The target was a bacterial protein containing a DUF1540 domain. The site, addressed here by an antibody Fv, consisted mostly of loops and mixed charged side chains with hydrophobic ones.

Target sequence: MIKTVIEMPRVSQCEMVGCVYNSKKRCHAKAITVGDFLSPECDTYLPGSAHVTQVKTDAGVGACKVIGCEFNTDYECSPDEVQLGHQDGMVRCLSYQER

Starting Fv: VH: EVQLVQSGAEVKKPGASVKVSCKASGYIFTHGSMYWVRQAPGQGLEWIGEIKVGYLKTNFNEKFKSRATLTVDTSTSTAYLELSSLRSEDTAVYYCARVDILFYWGQGTLVTVSS VL: DIQMTQSPSSLSASVGDRVTITCKASQNIKKYLAWFQQKPGKAPKGLIYSASNLQSGVPSRFSGSGSGTDFTLTISSLQPEDFATYYCQQFRSYPLTFGQGTKVEIK

This is the structural model for those sequences.
Amino acid sequence: MIKTVIEMPRVSQCEMVGCVYNSKKRCHAKAITVGDFLSPECDTYLPGSAHVTQVKTDAGVGACKVIGCEFNTDYECSPDEVQLGHQDGMVRCLSYQER
Amino acid sequence: EVQLVQSGAEVKKPGASVKVSCKASGYIFTHGSMYWVRQAPGQGLEWIGEIKVGYLKTNFNEKFKSRATLTVDTSTSTAYLELSSLRSEDTAVYYCARVDILFYWGQGTLVTVSS
Amino acid sequence: DIQMTQSPSSLSASVGDRVTITCKASQNIKKYLAWFQQKPGKAPKGLIYSASNLQSGVPSRFSGSGSGTDFTLTISSLQPEDFATYYCQQFRSYPLTFGQGTKVEIK
């Protein structure tokens, strides 16, 4: 039968290699949530030495709580992809732009 | 439903420390921040600081930075505020607040500092 | 630090009145403002986030408006349970700061 496909921005890269979901700077969570409304950090970050073994697909951006980002429309991220990076000890969306 | 349940009232002498707990339920504890706010009797609200739980990253009001410590225990979903070198001016109700898009507050913990 | 100034500090009103409370920021905070209600002996309760968005479970008689430096909380028809102190808070930059509060009392 036909499956429903939900289009989400792809997480094309994540610099936080200490995250359980990270393999070779790719995120293999099914989806991530970004931010609290003050700043664009990844909520899905899980520190650990063991890493996921299912690496078939990149994560999507499931929700973005950063209401001040110009790419945020109704709590959804609009670009085709985003990059996450290490900033100030946190994993942050590097595609963030304040509106 | 999000709930924040705080530890009971404390009476302390000047110079002592206090550690207030805030047990969270109804959400993924490591997502987002926990704020700490206080309110002196008859006064307004004062922000102490926050901890971004998943990262153990803190931001403080400079007024408290030298005396306040924010920690968490993820195994019990509990956040802690420790305030040292207490003075009578530190007498207040101390609140934890979970901040995401929505704001949820603990019931408050009265800390009384008296000789 | 961003200073938040509320006006008035207190007001008296009757059930059914339209009540307006203002909050002024010392710097542009865009829409990074929240409103809280606090009753005596109770923790604050969130009403409005991002200047104008009603928090879930808050009656529709509450509304917020403004951006930049000037913000308004409005209660369109005051009810007995609305007698409380109201605070604004900016969350644009650290340290987070509150207005001094506006006490709404029964006339």

All structures and binding effects described here were computed, not measured. Numbering runs sequentially along each chain; binder residues are marked VH or VL, and unmarked residues belong to the target. Each variant was compared with its parent, the best design up to that point.

## Variant 1

With VH glycine 54 to phenylalanine and VH aspartate 100 to isoleucine, the binder was predicted to bind much less tightly. In the parent, VH Gly54 grazed Tyr45 and VH Asp100 formed a salt bridge with Lys65. Isoleucine cannot pair with a charge, but the variant had no reliable pose to confirm a cause.

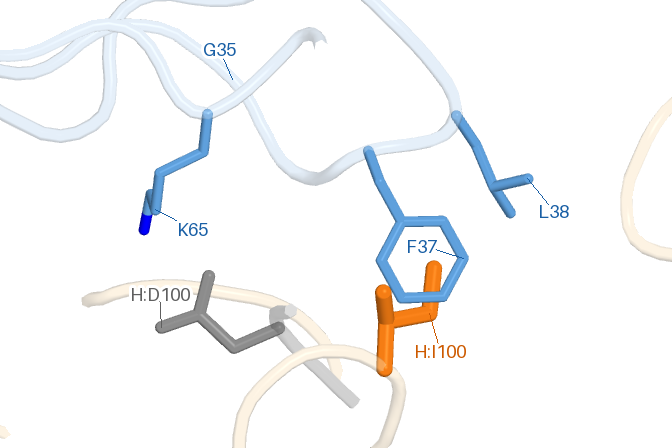
VH aspartate 100 to isoleucine, overlaid on the parent's pose near Phe37 and Lys65, with the old side chain gray, the new orange and target residues blue. Dashes in these pictures mark polar contacts in a single prediction; some don't hold up in repeat predictions, and the text doesn't count them.

## Variant 2

VH glycine 32 to threonine with VH tyrosine 35 to glutamine was predicted to be strongly affinity-lowering. The original residues only brushed Asp43 and Leu38, respectively, and such slight contacts did not explain why no credible pose emerged.

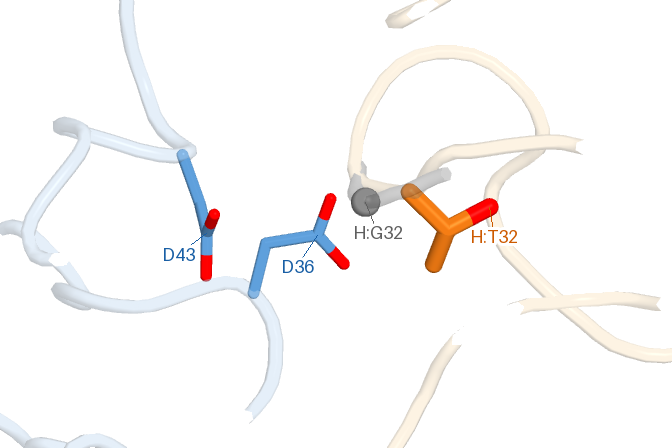
VH glycine 32 to threonine, with Asp36 and Asp43.

## Variant 3

With VH isoleucine 101 and VH phenylalanine 103 both changed to asparagine, the modelled binder gripped the target worse. VH Ile101 had rested against Lys65 and Tyr75, and VH Phe103 against Phe37. The new pose was uncertain, but small amides probably covered these surfaces poorly.

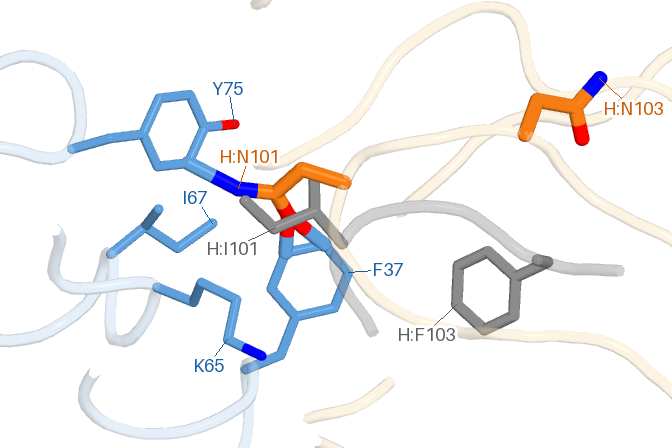
VH isoleucine 101 and phenylalanine 103 to asparagine, with Phe37, Lys65 and Tyr75.

## Variant 4

The computed verdict on VH tyrosine 55 to arginine with VL tyrosine 94 to leucine was greatly reduced binding. VH Tyr55 had nestled among Glu41, Tyr45, Met90 and Val91, hydrogen bonding to the Cys42 and Val91 backbones, whereas VL Tyr94 hardly reached Leu38. Losing the former seemed the likelier cause, although no dependable pose was obtained.

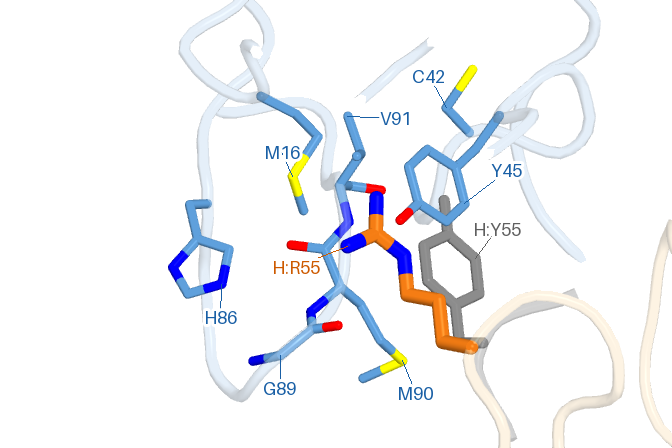
VH tyrosine 55 to arginine, overlaid on the parent's pose near Cys42, Tyr45, Met90 and Val91.

## Variant 5

VL tyrosine 49 to arginine with VL tyrosine 94 to histidine was predicted to leave complex formation essentially unaffected. VL Arg49 preserved the hydrogen bond to Tyr75, VL His94 sat more firmly against Leu38, and VL Phe91 reached Ile67. The parent was retained.

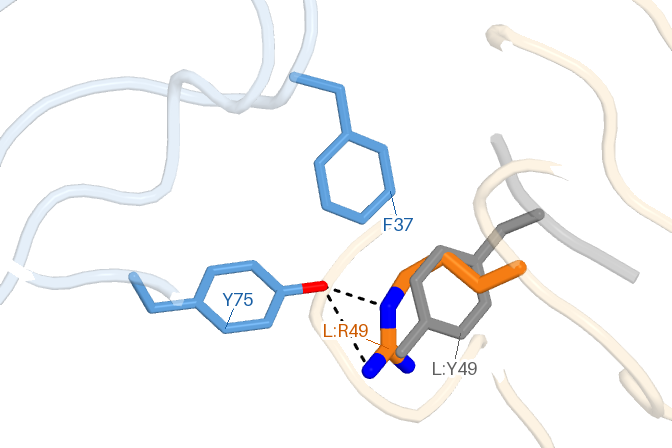
VL tyrosine 49 to arginine, with Phe37 and Tyr75.

## Variant 6

VH lysine 52 to arginine with VH aspartate 100 to valine made predicted binding far worse. VH Lys52 had formed salt bridges with Asp36 and Glu41. Arginine kept that charge, whereas valine removed the partner of Lys65 and so was more suspect, though the variant could not be placed confidently.

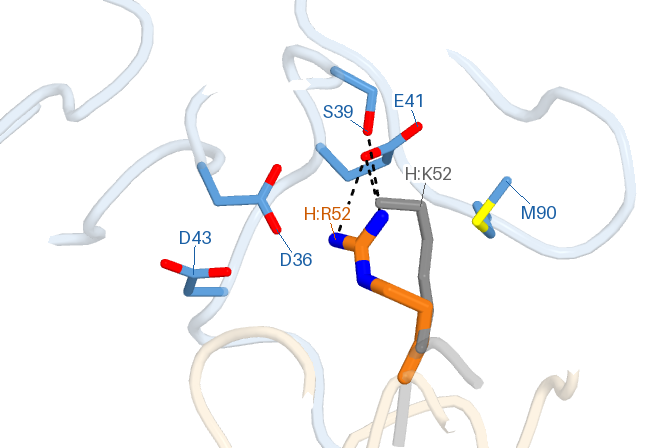
VH lysine 52 to arginine, with Asp36, Glu41 and Asp43.

## Variant 7

With VH serine 33 to arginine and VH lysine 52 to arginine, the binder appeared to bind more tightly in the model. Where VH Ser33 had hydrogen bonded to Asp36, VH Arg33 formed salt bridges with Asp36 and Glu41 and a hydrogen bond to Ser39. VH Arg52 exchanged Asp36 for Asp43, kept Glu41 and bonded to the Gly35 backbone. Together, the broad guanidinium groups apparently covered this acidic loop more fully. This variant became the parent.

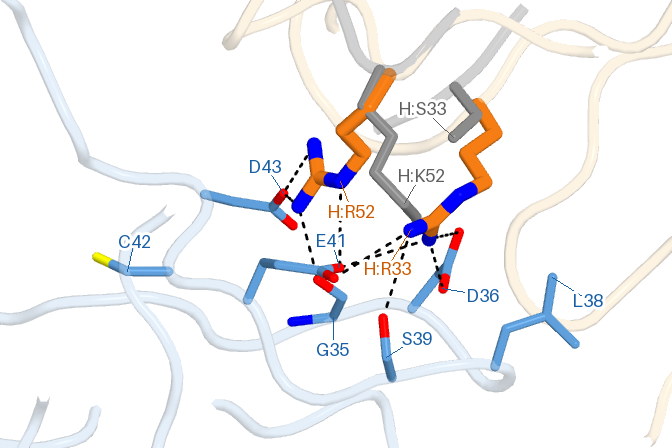
VH serine 33 and lysine 52 to arginine, with Asp36, Ser39, Glu41 and Asp43.

## Variant 8

VL tyrosine 49 to asparagine with VL serine 50 to tyrosine was computed to be affinity-enhancing. VL Tyr49 had lain against Ile67, which VL Ser50 scarcely met. Now VL Tyr50 covered Ile67 and Gly68 while VL Asn49 contacted Phe37, suggesting that the ring was better placed one position along. Both substitutions were carried forward.

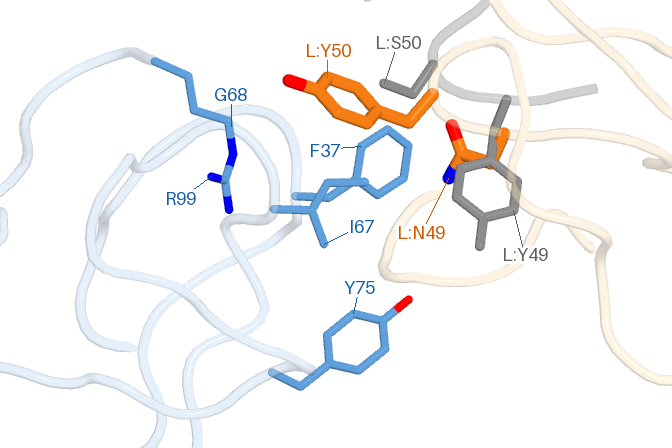
VL tyrosine 49 to asparagine and serine 50 to tyrosine, with Phe37, Ile67 and Gly68.

## Variant 9

With VH tyrosine 35 to valine and VH phenylalanine 103 to tyrosine, the predicted grip was about the same. The respective contacts with Leu38 and Phe37 lapsed, and VH Arg33 lost Ser39 and Glu41. The contacts did not explain this tolerance, and the parent stood.

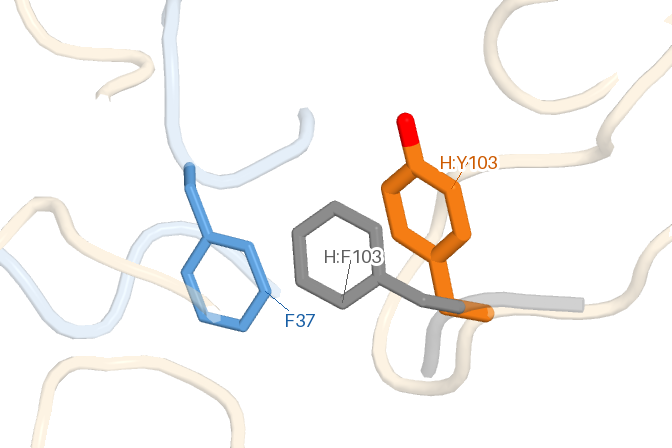
VH phenylalanine 103 to tyrosine, with Phe37.

## Variant 10

The computed verdict on VH glycine 54 to leucine with VL tyrosine 32 to arginine was improved binding. VL Tyr32 had hydrogen bonded to Glu98; VL Arg32 formed a salt bridge there and bonded to Tyr96 and the Leu38 backbone. VH Leu54 packed against Asp43, and VH Asp100 gained a backbone hydrogen bond with Phe37. These gains presumably outweighed the loss of hydrogen bonds from VH His31 and VL Lys30. This variant became the parent.

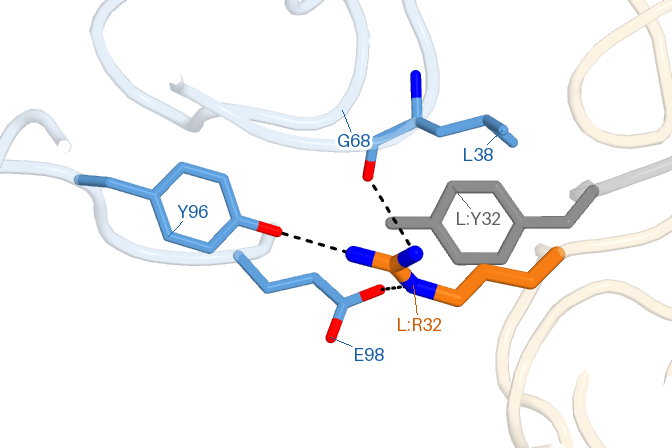
VL tyrosine 32 to arginine, with Leu38, Tyr96 and Glu98.

## Variant 11

VH histidine 31 to aspartate with VH tyrosine 55 to proline was predicted to disfavor complex formation strongly. No trustworthy pose resulted, but either could have contributed: aspartate put a like charge where VH His31 had touched Asp43, and proline lacked the ring and hydroxyl of VH Tyr55.

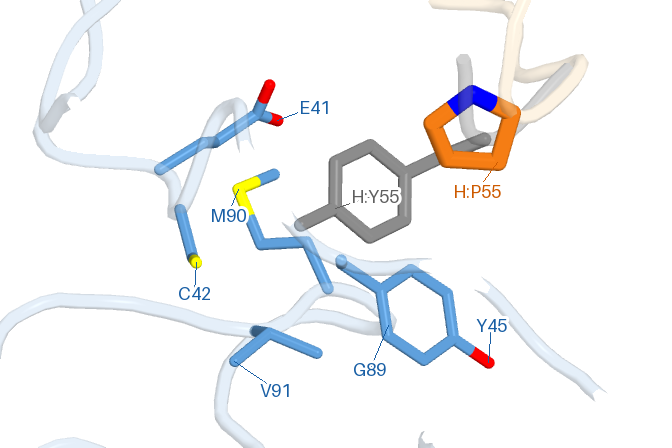
VH tyrosine 55 to proline, with Cys42, Tyr45, Met90 and Val91.

## Variant 12

VH arginine 33 to lysine with VH arginine 52 to histidine made the modelled binder bind worse. VH Lys33 still met Asp36 and Ser39, and VH His52 touched Glu41, but neither kept the arginines' salt bridges. Reach and geometry therefore seemed to matter alongside charge.

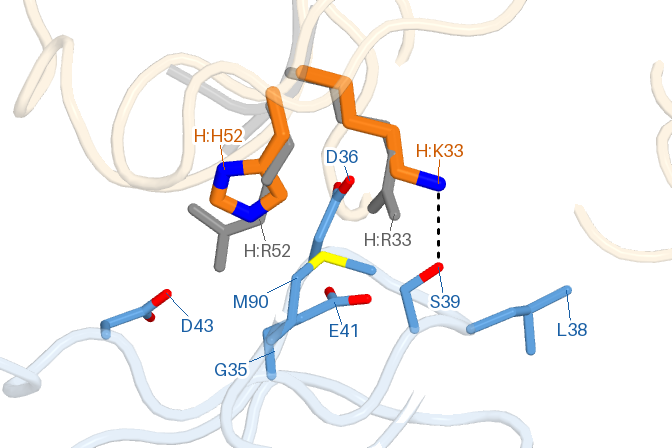
VH arginine 33 to lysine and arginine 52 to histidine, with Asp36, Glu41 and Asp43.

## Variant 13

With VH aspartate 100 to glycine and VH isoleucine 101 to methionine, the binder was expected to bind about as tightly. The Lys65 salt bridge vanished, while VH Met101 turned from Lys65 and Tyr75 to Phe37 and Ile67. New packing here and around Leu38 and Tyr45 may have compensated, so the bridge was not indispensable. The parent was kept.

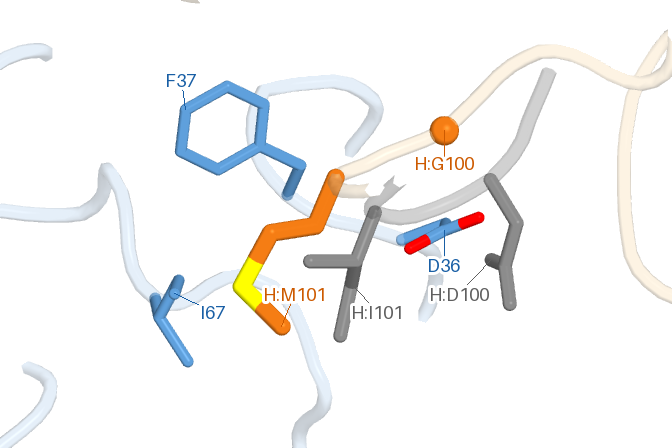
VH aspartate 100 to glycine and isoleucine 101 to methionine near Phe37 and Ile67, with the parent overlaid on the new pose.

## Variant 14

VH tyrosine 35 to aspartate with VH aspartate 100 to threonine was predicted to be strongly affinity-lowering. VH Asp35 gave up packing against Leu38, and VH Thr100 lost both Lys65 and the backbone bond to Phe37. Both VH arginines also shed salt bridges, suggesting a wider disturbance.

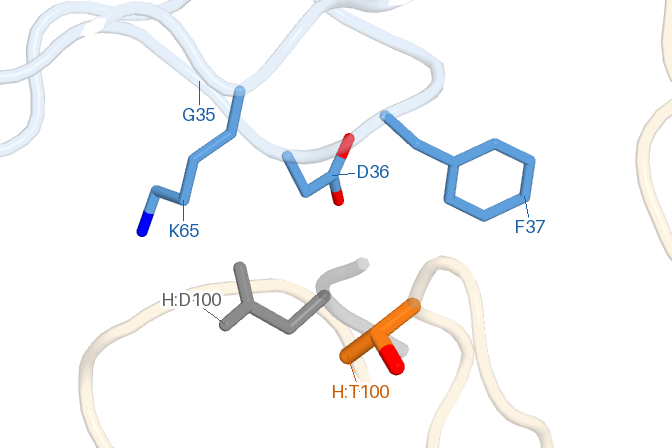
VH aspartate 100 to threonine, with Phe37 and Lys65.

## Variant 15

With VH arginine 33 to serine and VH aspartate 100 to histidine, the computed grip was far worse. VH Ser33 only skimmed Asp36, and VH His100 touched Asp36 and Lys65 without a salt bridge. VH Arg52 also released Asp43, so reduced charge pairing was a plausible cause.

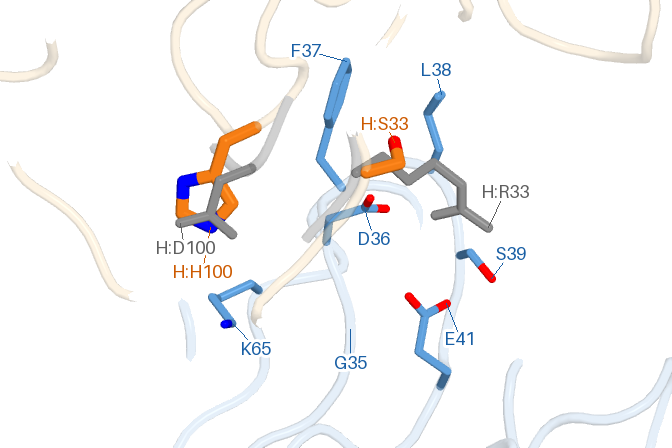
VH arginine 33 to serine and aspartate 100 to histidine, with Asp36, Glu41 and Lys65.

## Variant 16

The predicted verdict on VH arginine 52 to isoleucine with VL tyrosine 50 to tryptophan was essentially unchanged binding. VH Ile52 kept Met90 but lost the bridges to Glu41 and Asp43. VL Trp50 still covered Ile67 and Gly68 and added packing and a backbone hydrogen bond at Phe37, perhaps offsetting that loss. Neither substitution was adopted.

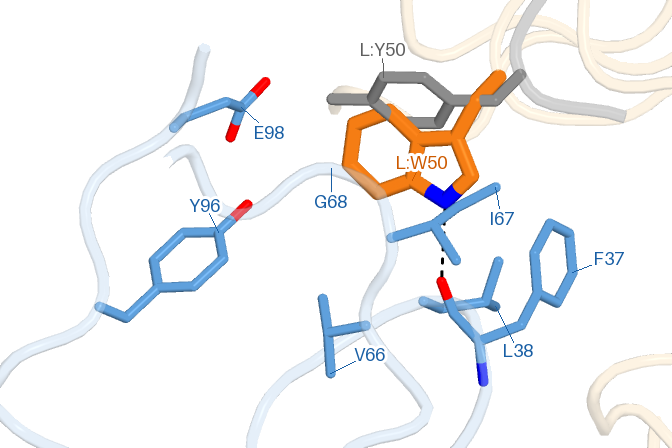
VL tyrosine 50 to tryptophan, with Phe37, Ile67, Gly68 and Glu98.

## Variant 17

VH arginine 33 to serine with VH isoleucine 101 to leucine was predicted to disfavor complex formation. VH Leu101 kept Tyr75 and traded Lys65 for Phe37, while VH Asp100 lost its backbone bond. VH Ser33 again forfeited the bridges to Asp36 and Glu41, probably the greater cost.

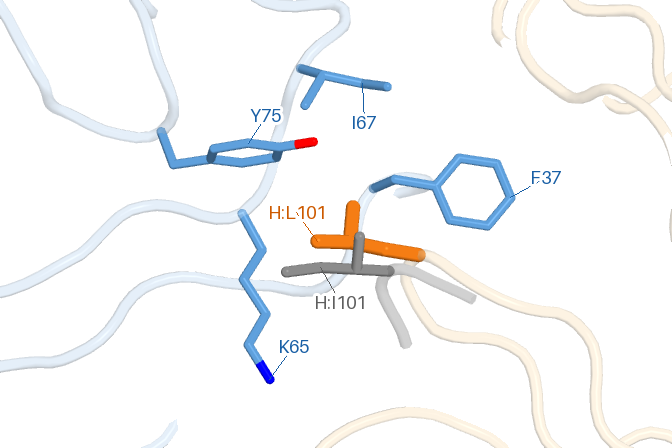
VH isoleucine 101 to leucine, with Phe37, Lys65 and Tyr75.

## The resulting design

Variant 10 was the best overall, combining VH Arg33, Arg52 and Leu54 with VL Arg32, Asn49 and Tyr50. It was predicted to bind far better than the starting Fv, with moderate confidence in the interface.

Final Fv: VH: EVQLVQSGAEVKKPGASVKVSCKASGYIFTHGRMYWVRQAPGQGLEWIGEIRVLYLKTNFNEKFKSRATLTVDTSTSTAYLELSSLRSEDTAVYYCARVDILFYWGQGTLVTVSS VL: DIQMTQSPSSLSASVGDRVTITCKASQNIKKRLAWFQQKPGKAPKGLINYASNLQSGVPSRFSGSGSGTDFTLTISSLQPEDFATYYCQQFRSYPLTFGQGTKVEIK

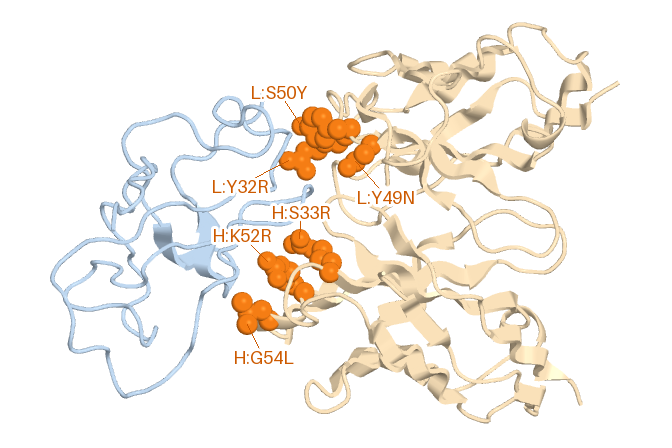
The final complex, with the target pale blue, the binder pale orange and substituted side chains as orange spheres.

Because substitutions came in pairs, individual contributions remained inferences. The predictions favored long, positive side chains facing acidic residues: arginine at VH 33 and, less strictly, VH 52 for Asp36, Glu41 and Asp43, and at VL 32 for Glu98. They also favored tyrosine at VH 55 beside Met90 and Val91, a large aromatic at VL 50 over Ile67 and Gly68, and hydrophobic residues at VH 101 and 103 near Tyr75 and Phe37. Aspartate suited VH 100, opposite Lys65; glycine was the only replacement tolerated, and then alongside VH Met101. The changes to avoid, on these predictions, were replacing VH Arg33 or Tyr55, placing larger or branched uncharged residues at VH 100, and introducing small polar side chains at VH 35, or at VH 101 and 103 together.